Designing a minibinder for a Eubacteriales helix-turn-helix domain protein

How can a small protein grip a surface where charged side chains lie among hydrophobic ones? Covering the nonpolar patches is favorable, but burying a charge costs energy unless a hydrogen bond or an opposite charge replaces the lost water. This site, on a helix-turn-helix domain protein from Eubacteriales, poses that problem to a 66-residue minibinder.

Target sequence: MSQSALTFGNFINKKRKIKGITQKNVADALGVTTVYVCDIEKNRRYPPTKGDMLSKLAKILTLNEDEKNILYDLAGSDKGCAPPDLTEYIMSSDIIRTALRTAKKKATTDDWQQFIDNLHKK

Starting binder: QDEDGDGDDPASLAAFEKRKPADYPGAPPDNGDAAKDPEFQARLKSQYINYTNPSQLKIFLELKAQ

This is the structural model for those sequences.
């Protein structure tokens, strides 16, 4: 792994250091061991995608909305799956799944940007 | 069972998060040994996320540079 790659583990490490807190501080706030946090940061343990662990991490690390989305994206990407926050949304309605399947076949980036822009006008 | 710390708002998030999706079939479980998973370790080296949103791209690149 090159030092230029951003993984879930090194994202957590970097944000923790920016906030100026220890692995023990994070572990205590999460209710896990310090070794668990260390293993997460070193990619020896999978990103936690069950329960409320990711939302707790975001709060402990004082992540803004964009950073929180990056946290979820990395958790999914590293495990080879969808971002966990989107999983429940995608499964909540067949129209969402149909829209995504249609977009996969036909949509351009401009189509998606126009969709986003239209939602923002609401 | 985990504690619902971030969702301690009684009306809301903790109840919702108790219904979080299970890992997908084929996705590794949270408690597995990722150090011994060659597919996971290879993915870390070869997989890229890109961002077209300028705000997220800026944040992502700044963190990579640290």
């Amino acid at each position: 792994m090159s030092q230029s790659a951003l993984t879930f583990g090194n994202f957590i490490n970097k944000k923790r250091k920016i906030k100026g807190i220890t692995q023990k501080n994070v572990a205590d706030a999460l209710g896990v061991t310090t070794v668990y946090v260390c293993d997460i940061e070193k990619n020896r343990r999978y990103p936690p995608t069950k329960g409320d662990m990711l939302s707790k991490l975001a709060k402990i690390l004082t992540l803004n909305e964009d950073e929180k989305n990056i946290l979820y994206d990395l958790a999914g990407s590293d495990k080879g799956c969808a971002p966990p926050d989107l999983t429940e949304y995608i499964m909540s309605s067949d129209i969402i799944r149909t829209a995504l399947r249609t977009a996969k076949k036909k949509a351009t980036t401009d189509d998606w940007q126009q969709f986003i822009d239209n939602l923002h006008k609401k | 069972q985990d504690e619902d710390g971030d969702g301690d708002d009684p009306a809301s998030l903790a109840a919702f998060e108790k219904r979080k999706p299970a890992d997908y079939p084929g996705a590794p479980p949270d408690n597995g040994d990722a150090a011994k998973d060659p597919e996971f370790q290879a993915r870390l080296k070869s997989q890229y996320i890109n961002y077209t949103n300028p705000s997220q791209l800026k944040i992502f690149l700044e963190l990579k540079a640290q």

All structures and outcomes here are computed from models of the interface, not measured. Each mutant is made from the working design, the best so far, and compared with it.

1. Binder loop residue Asp4 has no steady target contact. Should the D4N mutant bind worse than the starting design? No, it should bind about the same, and it is not kept. The pose shifts, but Asn4 also finds no partner, so this charge seems dispensable.

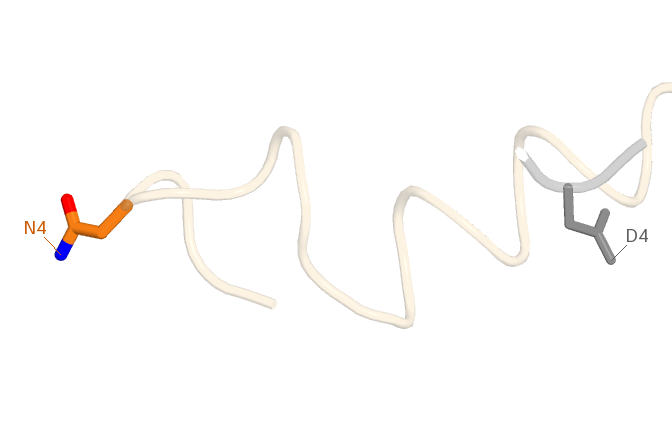
D4N, with the old binder laid onto the new pose, the old side chain gray and the new orange; target residues, blue in other close-ups, are too distant to draw. In every panel, a dashed line is a polar contact in that particular model; some don't hold up in repeat predictions, and the text doesn't count them.

2. K64E reverses a charge in the binder's third helix, where Lys64 rests against target Leu6. Does the mutant lose affinity? No, predicted affinity is preserved, and Lys64 stays. In a shifted pose, Glu64 only grazes Leu6 and its surroundings, suggesting that the lysine's packing adds little.

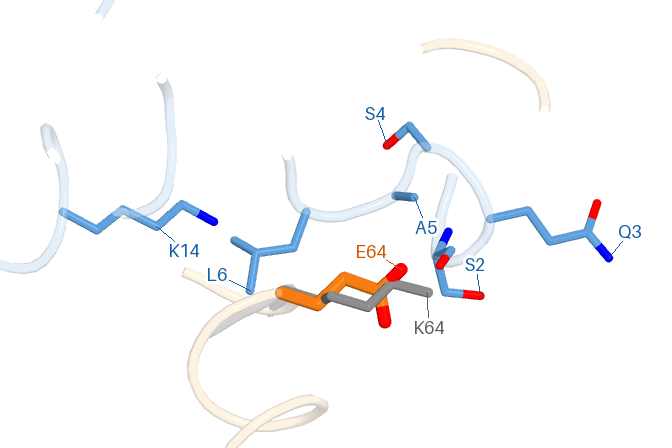
K64E near target Gln3, Leu6 and Lys14.

3. Glu17, in the binder's first helix, makes no lasting target contact. Does E17K reduce binding? No, modelled binding holds, and the working design is unchanged. The pose shifts and binder Gln47 gains a hydrogen bond to the backbone of target Asp78, but Lys17 itself remains unengaged.

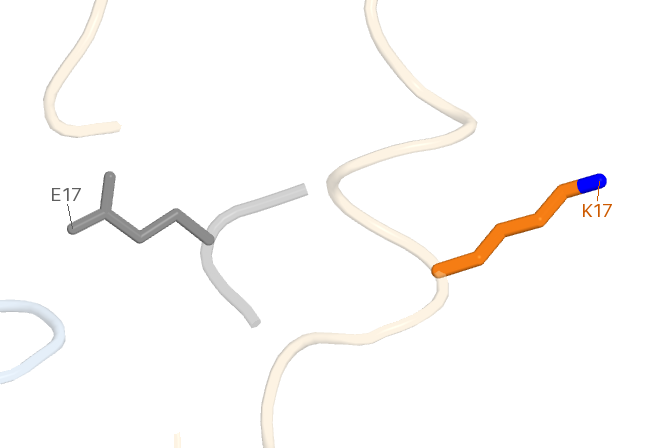
E17K, with the old binder laid onto the new pose and no target residue close enough to draw.

4. P21M/Y24M replaces two binder loop residues: Pro21, without a steady partner, and Tyr24, which touches target Thr87. Does the binder attach better? No, it is predicted to attach about as before, and neither mutation is kept. The pose shifts and neither methionine engages the target, so the Thr87 contact appears expendable.

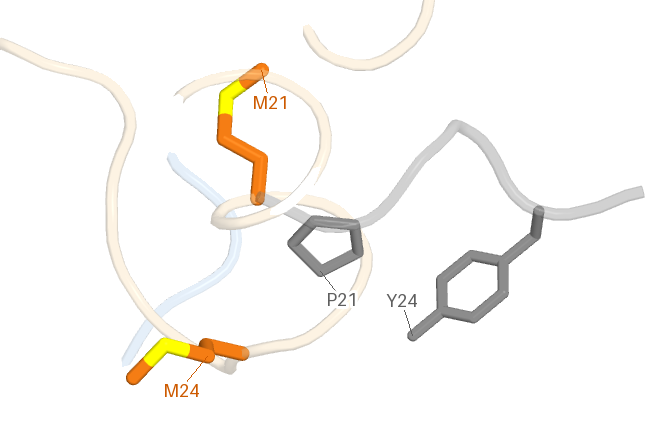
P21M/Y24M, with the old binder laid onto the new pose and no target residue in range.

5. G26N/Q47K changes binder loop residues Gly26, which lacks steady contacts, and Gln47, which brushes target Ser77. Should this mutant bind worse? No, it should bind better, and it becomes the working design. In a shifted pose, Lys47 forms a salt bridge with target Asp78, hydrogen-bonds to the Leu6 backbone and lies against Thr7 and Ser77. Asn26 bonds to the backbone of target Gly31. Lysine's reach and charge plausibly suit this spot, though either mutation or the new pose could supply the gain.

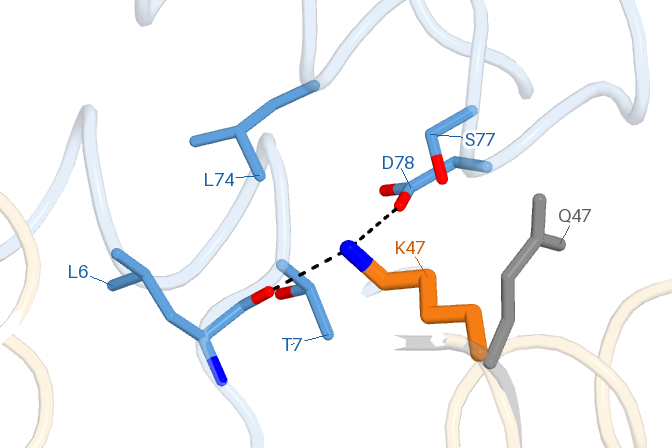
Q47K among target Leu6, Thr7, Ser77 and Asp78.

6. In a binder loop, Ile49 leans on target Ser77, while Asn53 hardly reaches target Asp66. Does I49S/N53R lose affinity? Yes, predicted affinity is lost, and the mutant is dropped. Arg53 pairs with Asp66, but Ser49 loses contact, and binder Lys47 lets go of target Leu6 and Thr7. The new salt bridge apparently cannot repay those losses.

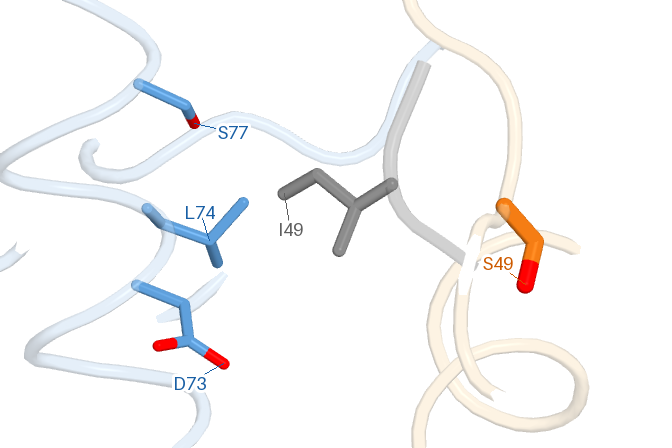
I49S beside target Asp73, Leu74 and Ser77.

7. Binder Ala35 shares a backbone hydrogen bond with target Arg44; Leu44 nestles against target Thr7, Asn43 and Asp78; and Tyr51 covers target Ile70 and hydrogen-bonds to Asp73. Does A35T/L44I/Y51W reduce binding? Yes, it greatly reduces predicted binding and is discarded. Ile44 retains the same neighbors, but Thr35 loses the backbone bond and Trp51 has no stable contact. Tryptophan's bulk and missing hydroxyl may matter, though no mutation is tested alone.

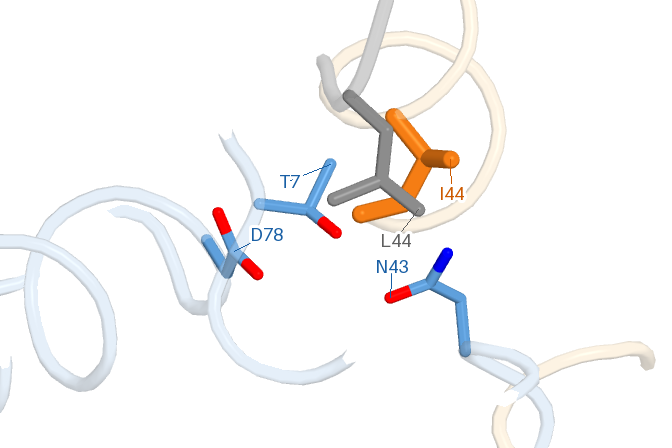
L44I against target Thr7, Asn43 and Asp78.

8. F16H/K47H replaces binder Phe16, which lies against target Asp39 and Arg44, and Lys47, the partner of target Asp78. Does the binder attach better? No, it attaches less well in the model, so both residues stay. His16 disengages, while His47 hydrogen-bonds to target Ser77 but forms no salt bridge. Shorter than lysine and mostly neutral, histidine is probably a poor substitute, although both losses may count.

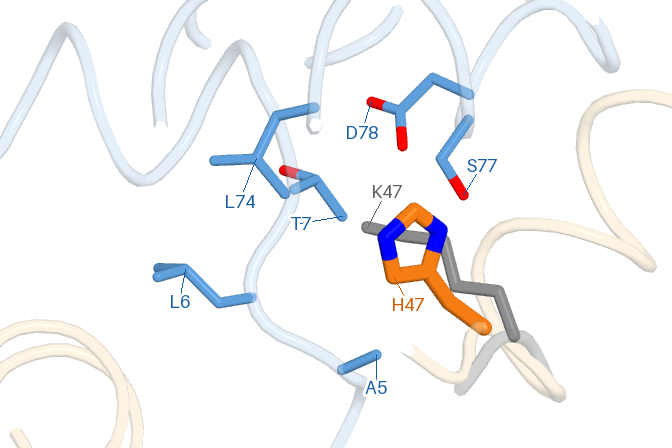
K47H near target Ala5, Ser77 and Asp78.

9. Binder loop residue Pro25 touches target Thr33. Should the P25K mutant bind worse? No, it should bind better, and it is carried forward. Lys25 only skims target Val32 and Thr33, but binder Asp23 gains a backbone hydrogen bond to Thr33, and binder Ser12 bonds to target Arg44. Removing proline's rigid ring may let the chain settle more favorably.

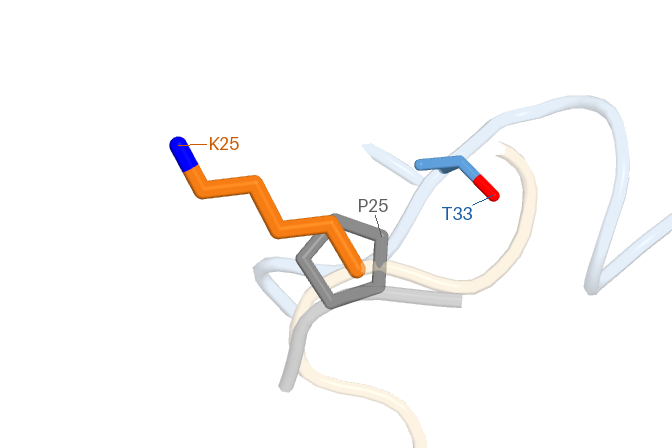
P25K beside target Thr33.

10. Arg43, in the binder's second helix, lies along target Asp78, Lys79 and Gly80 and hydrogen-bonds to the Asp78 backbone. Does R43L lose affinity? Yes, predicted affinity falls sharply, and Arg43 stays. The mutant cannot be placed reliably, so its contacts are unknown. Leucine's side chain donates no hydrogen bond, which suggests that arginine's polar tip is an anchor.

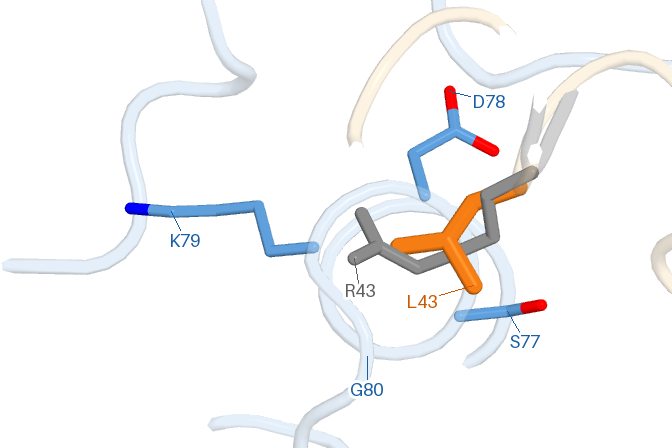
R43L with target Ser77, Asp78, Lys79 and Gly80.

11. Binder Asp33 skirts the target loop from Arg44 to Tyr46, Ala34 bonds backbone to backbone with target Arg44, and Asp37 hydrogen-bonds to target Tyr46. Does D33Y/A34Y/D37Y reduce binding? Yes, computed binding drops steeply, and the mutant is set aside. No trustworthy pose emerges. Three large rings may crowd this close approach of backbones, but their separate effects are unknown.

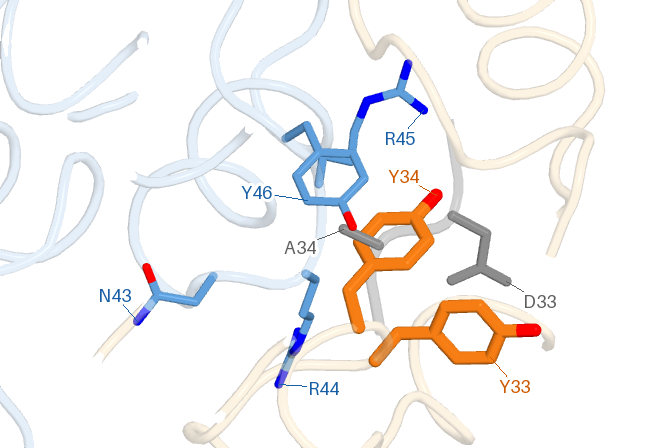
D33Y/A34Y beside target Asn43, Arg44, Arg45 and Tyr46.

12. Ser12, in the binder's first helix, hydrogen-bonds to target Arg44. After S12E, does the binder attach better? No, it is expected to attach about as before, and the working design stands. Glu12 makes a salt bridge with Arg44, perhaps trading one polar contact for another of similar worth.

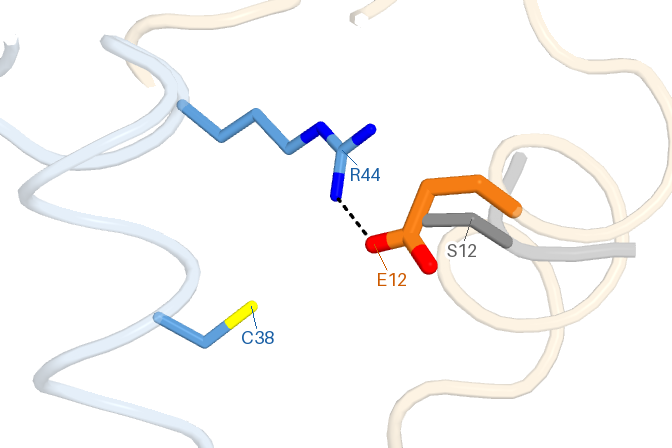
S12E near target Cys38 and Arg44.

13. S12E/L57K/L61D again replaces the serine bonded to target Arg44, along with two leucines in the binder's third helix that lack steady target contacts. Should this mutant bind worse? No, it should bind better, and all three mutations are kept. Glu12 pairs with Arg44, though close to the like charge of target Asp39, while Lys57 and Asp61 stay off the target. Since S12E alone is neutral, the leucine replacements probably contribute, but their contacts do not explain how.

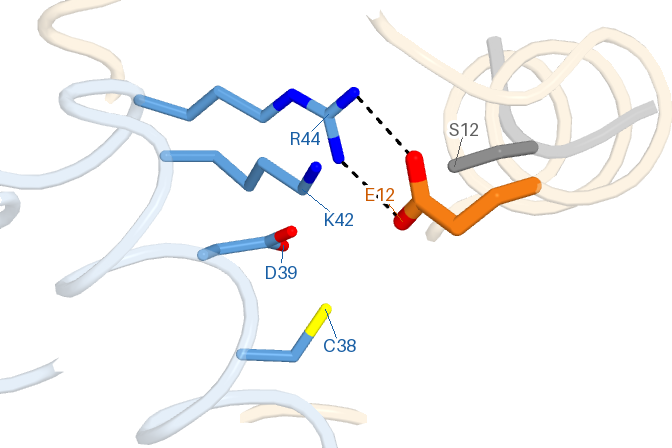
S12E among target Cys38, Asp39, Lys42 and Arg44.

14. Binder Asp2 just reaches target Lys17, while Asp23 touches target Val35 and makes a backbone hydrogen bond to Thr33. Does D2P/D23E lose affinity? Yes, much predicted affinity is lost, and both aspartates stay. Neither new residue holds a target contact. Glutamate's extra length may unseat the loop, although the proline could share the blame.

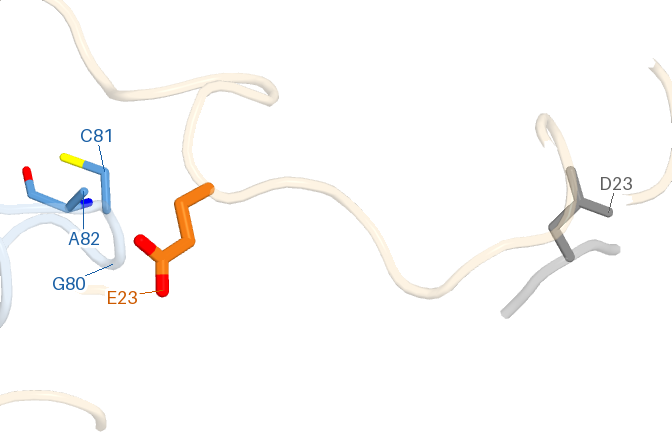
D23E with target Gly80, Cys81 and Ala82, the old binder laid onto the new pose.

15. Binder Phe16 rests on target Asp39 and Arg44, and Phe60 on target Leu6 and Ile70. Does F16Y/F60Y reduce binding? No, it increases predicted binding and becomes the working design. Both rings keep their neighbors, and Tyr16 adds hydrogen bonds to target Arg45 and the Arg44 backbone. Binder Tyr24 also bonds to Arg45. These bonds are a plausible cause, though the two mutations are not separated.

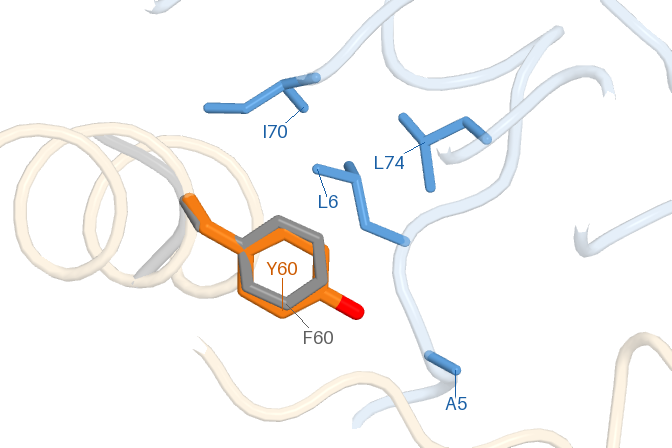
F60Y beside target Ala5, Leu6, Ile70 and Leu74.

16. N31G/K47G removes the side chains of binder Asn31, which touches target Tyr36, and Lys47, which spans target Leu6, Thr7, Ser77 and Asp78. Does the binder attach better? No, it is predicted to attach less well, and the mutant is dropped. Gly31 gains a backbone hydrogen bond to target Arg45, but Gly47 merely grazes target Ala5. As with F16H/K47H, losing the lysine's contacts is a likely cost.

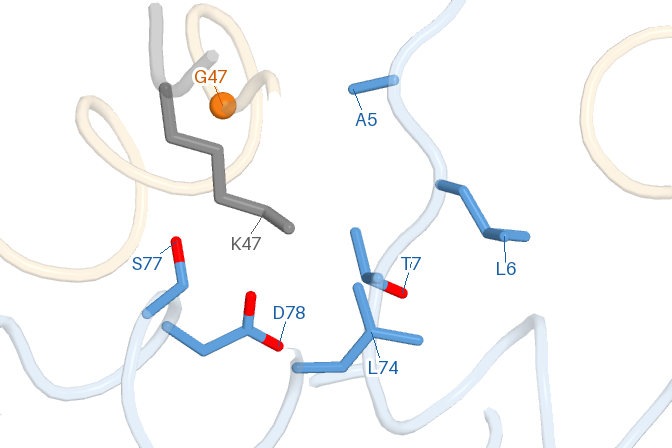
K47G among target Ala5, Leu6, Thr7, Ser77 and Asp78.

The best design overall is mutant 15, which carries S12E/F16Y/P25K/G26N/Q47K/L57K/F60Y/L61D. It is predicted to bind far better than the start, with a confidently modelled interface.

Final binder: QDEDGDGDDPAELAAYEKRKPADYKNAPPDNGDAAKDPEFQARLKSKYINYTNPSQKKIYDELKAQ

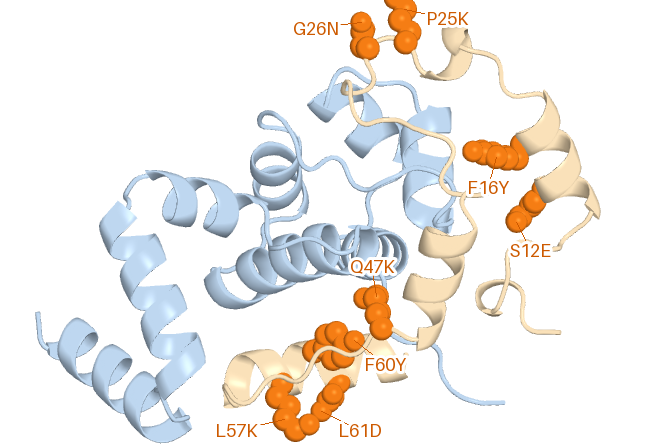
The final complex, with the target pale blue, the binder pale orange and side chains that differ from the start as orange spheres.

What does this target want? Around its Asp78, the predictions favor long, positive hydrogen-bond donors: arginine at binder position 43 and, on less isolated evidence, lysine at 47. Along target Arg44 to Tyr46, they favor small residues at binder positions 34 and 35 that allow backbone pairing, with aspartate at 37 and tyrosine at 16. Near target Thr33, they prefer lysine to proline at binder position 25, with Asp23 retained. Over target Leu6 and Ile70, the favored design lays nonpolar surface from Tyr51, Ile59, Tyr60 and Leu63, with Tyr51 also hydrogen-bonding to target Asp73.

The predictions argue against leucine at binder position 43 and, from combined mutations, against shortening Lys47 or Ile49, enlarging Asp23 or Tyr51, or filling the loop at 33 to 37 with aromatic rings. They do not reliably reward an added salt bridge, so they favor new polar contacts that leave existing packing and backbone bonds intact.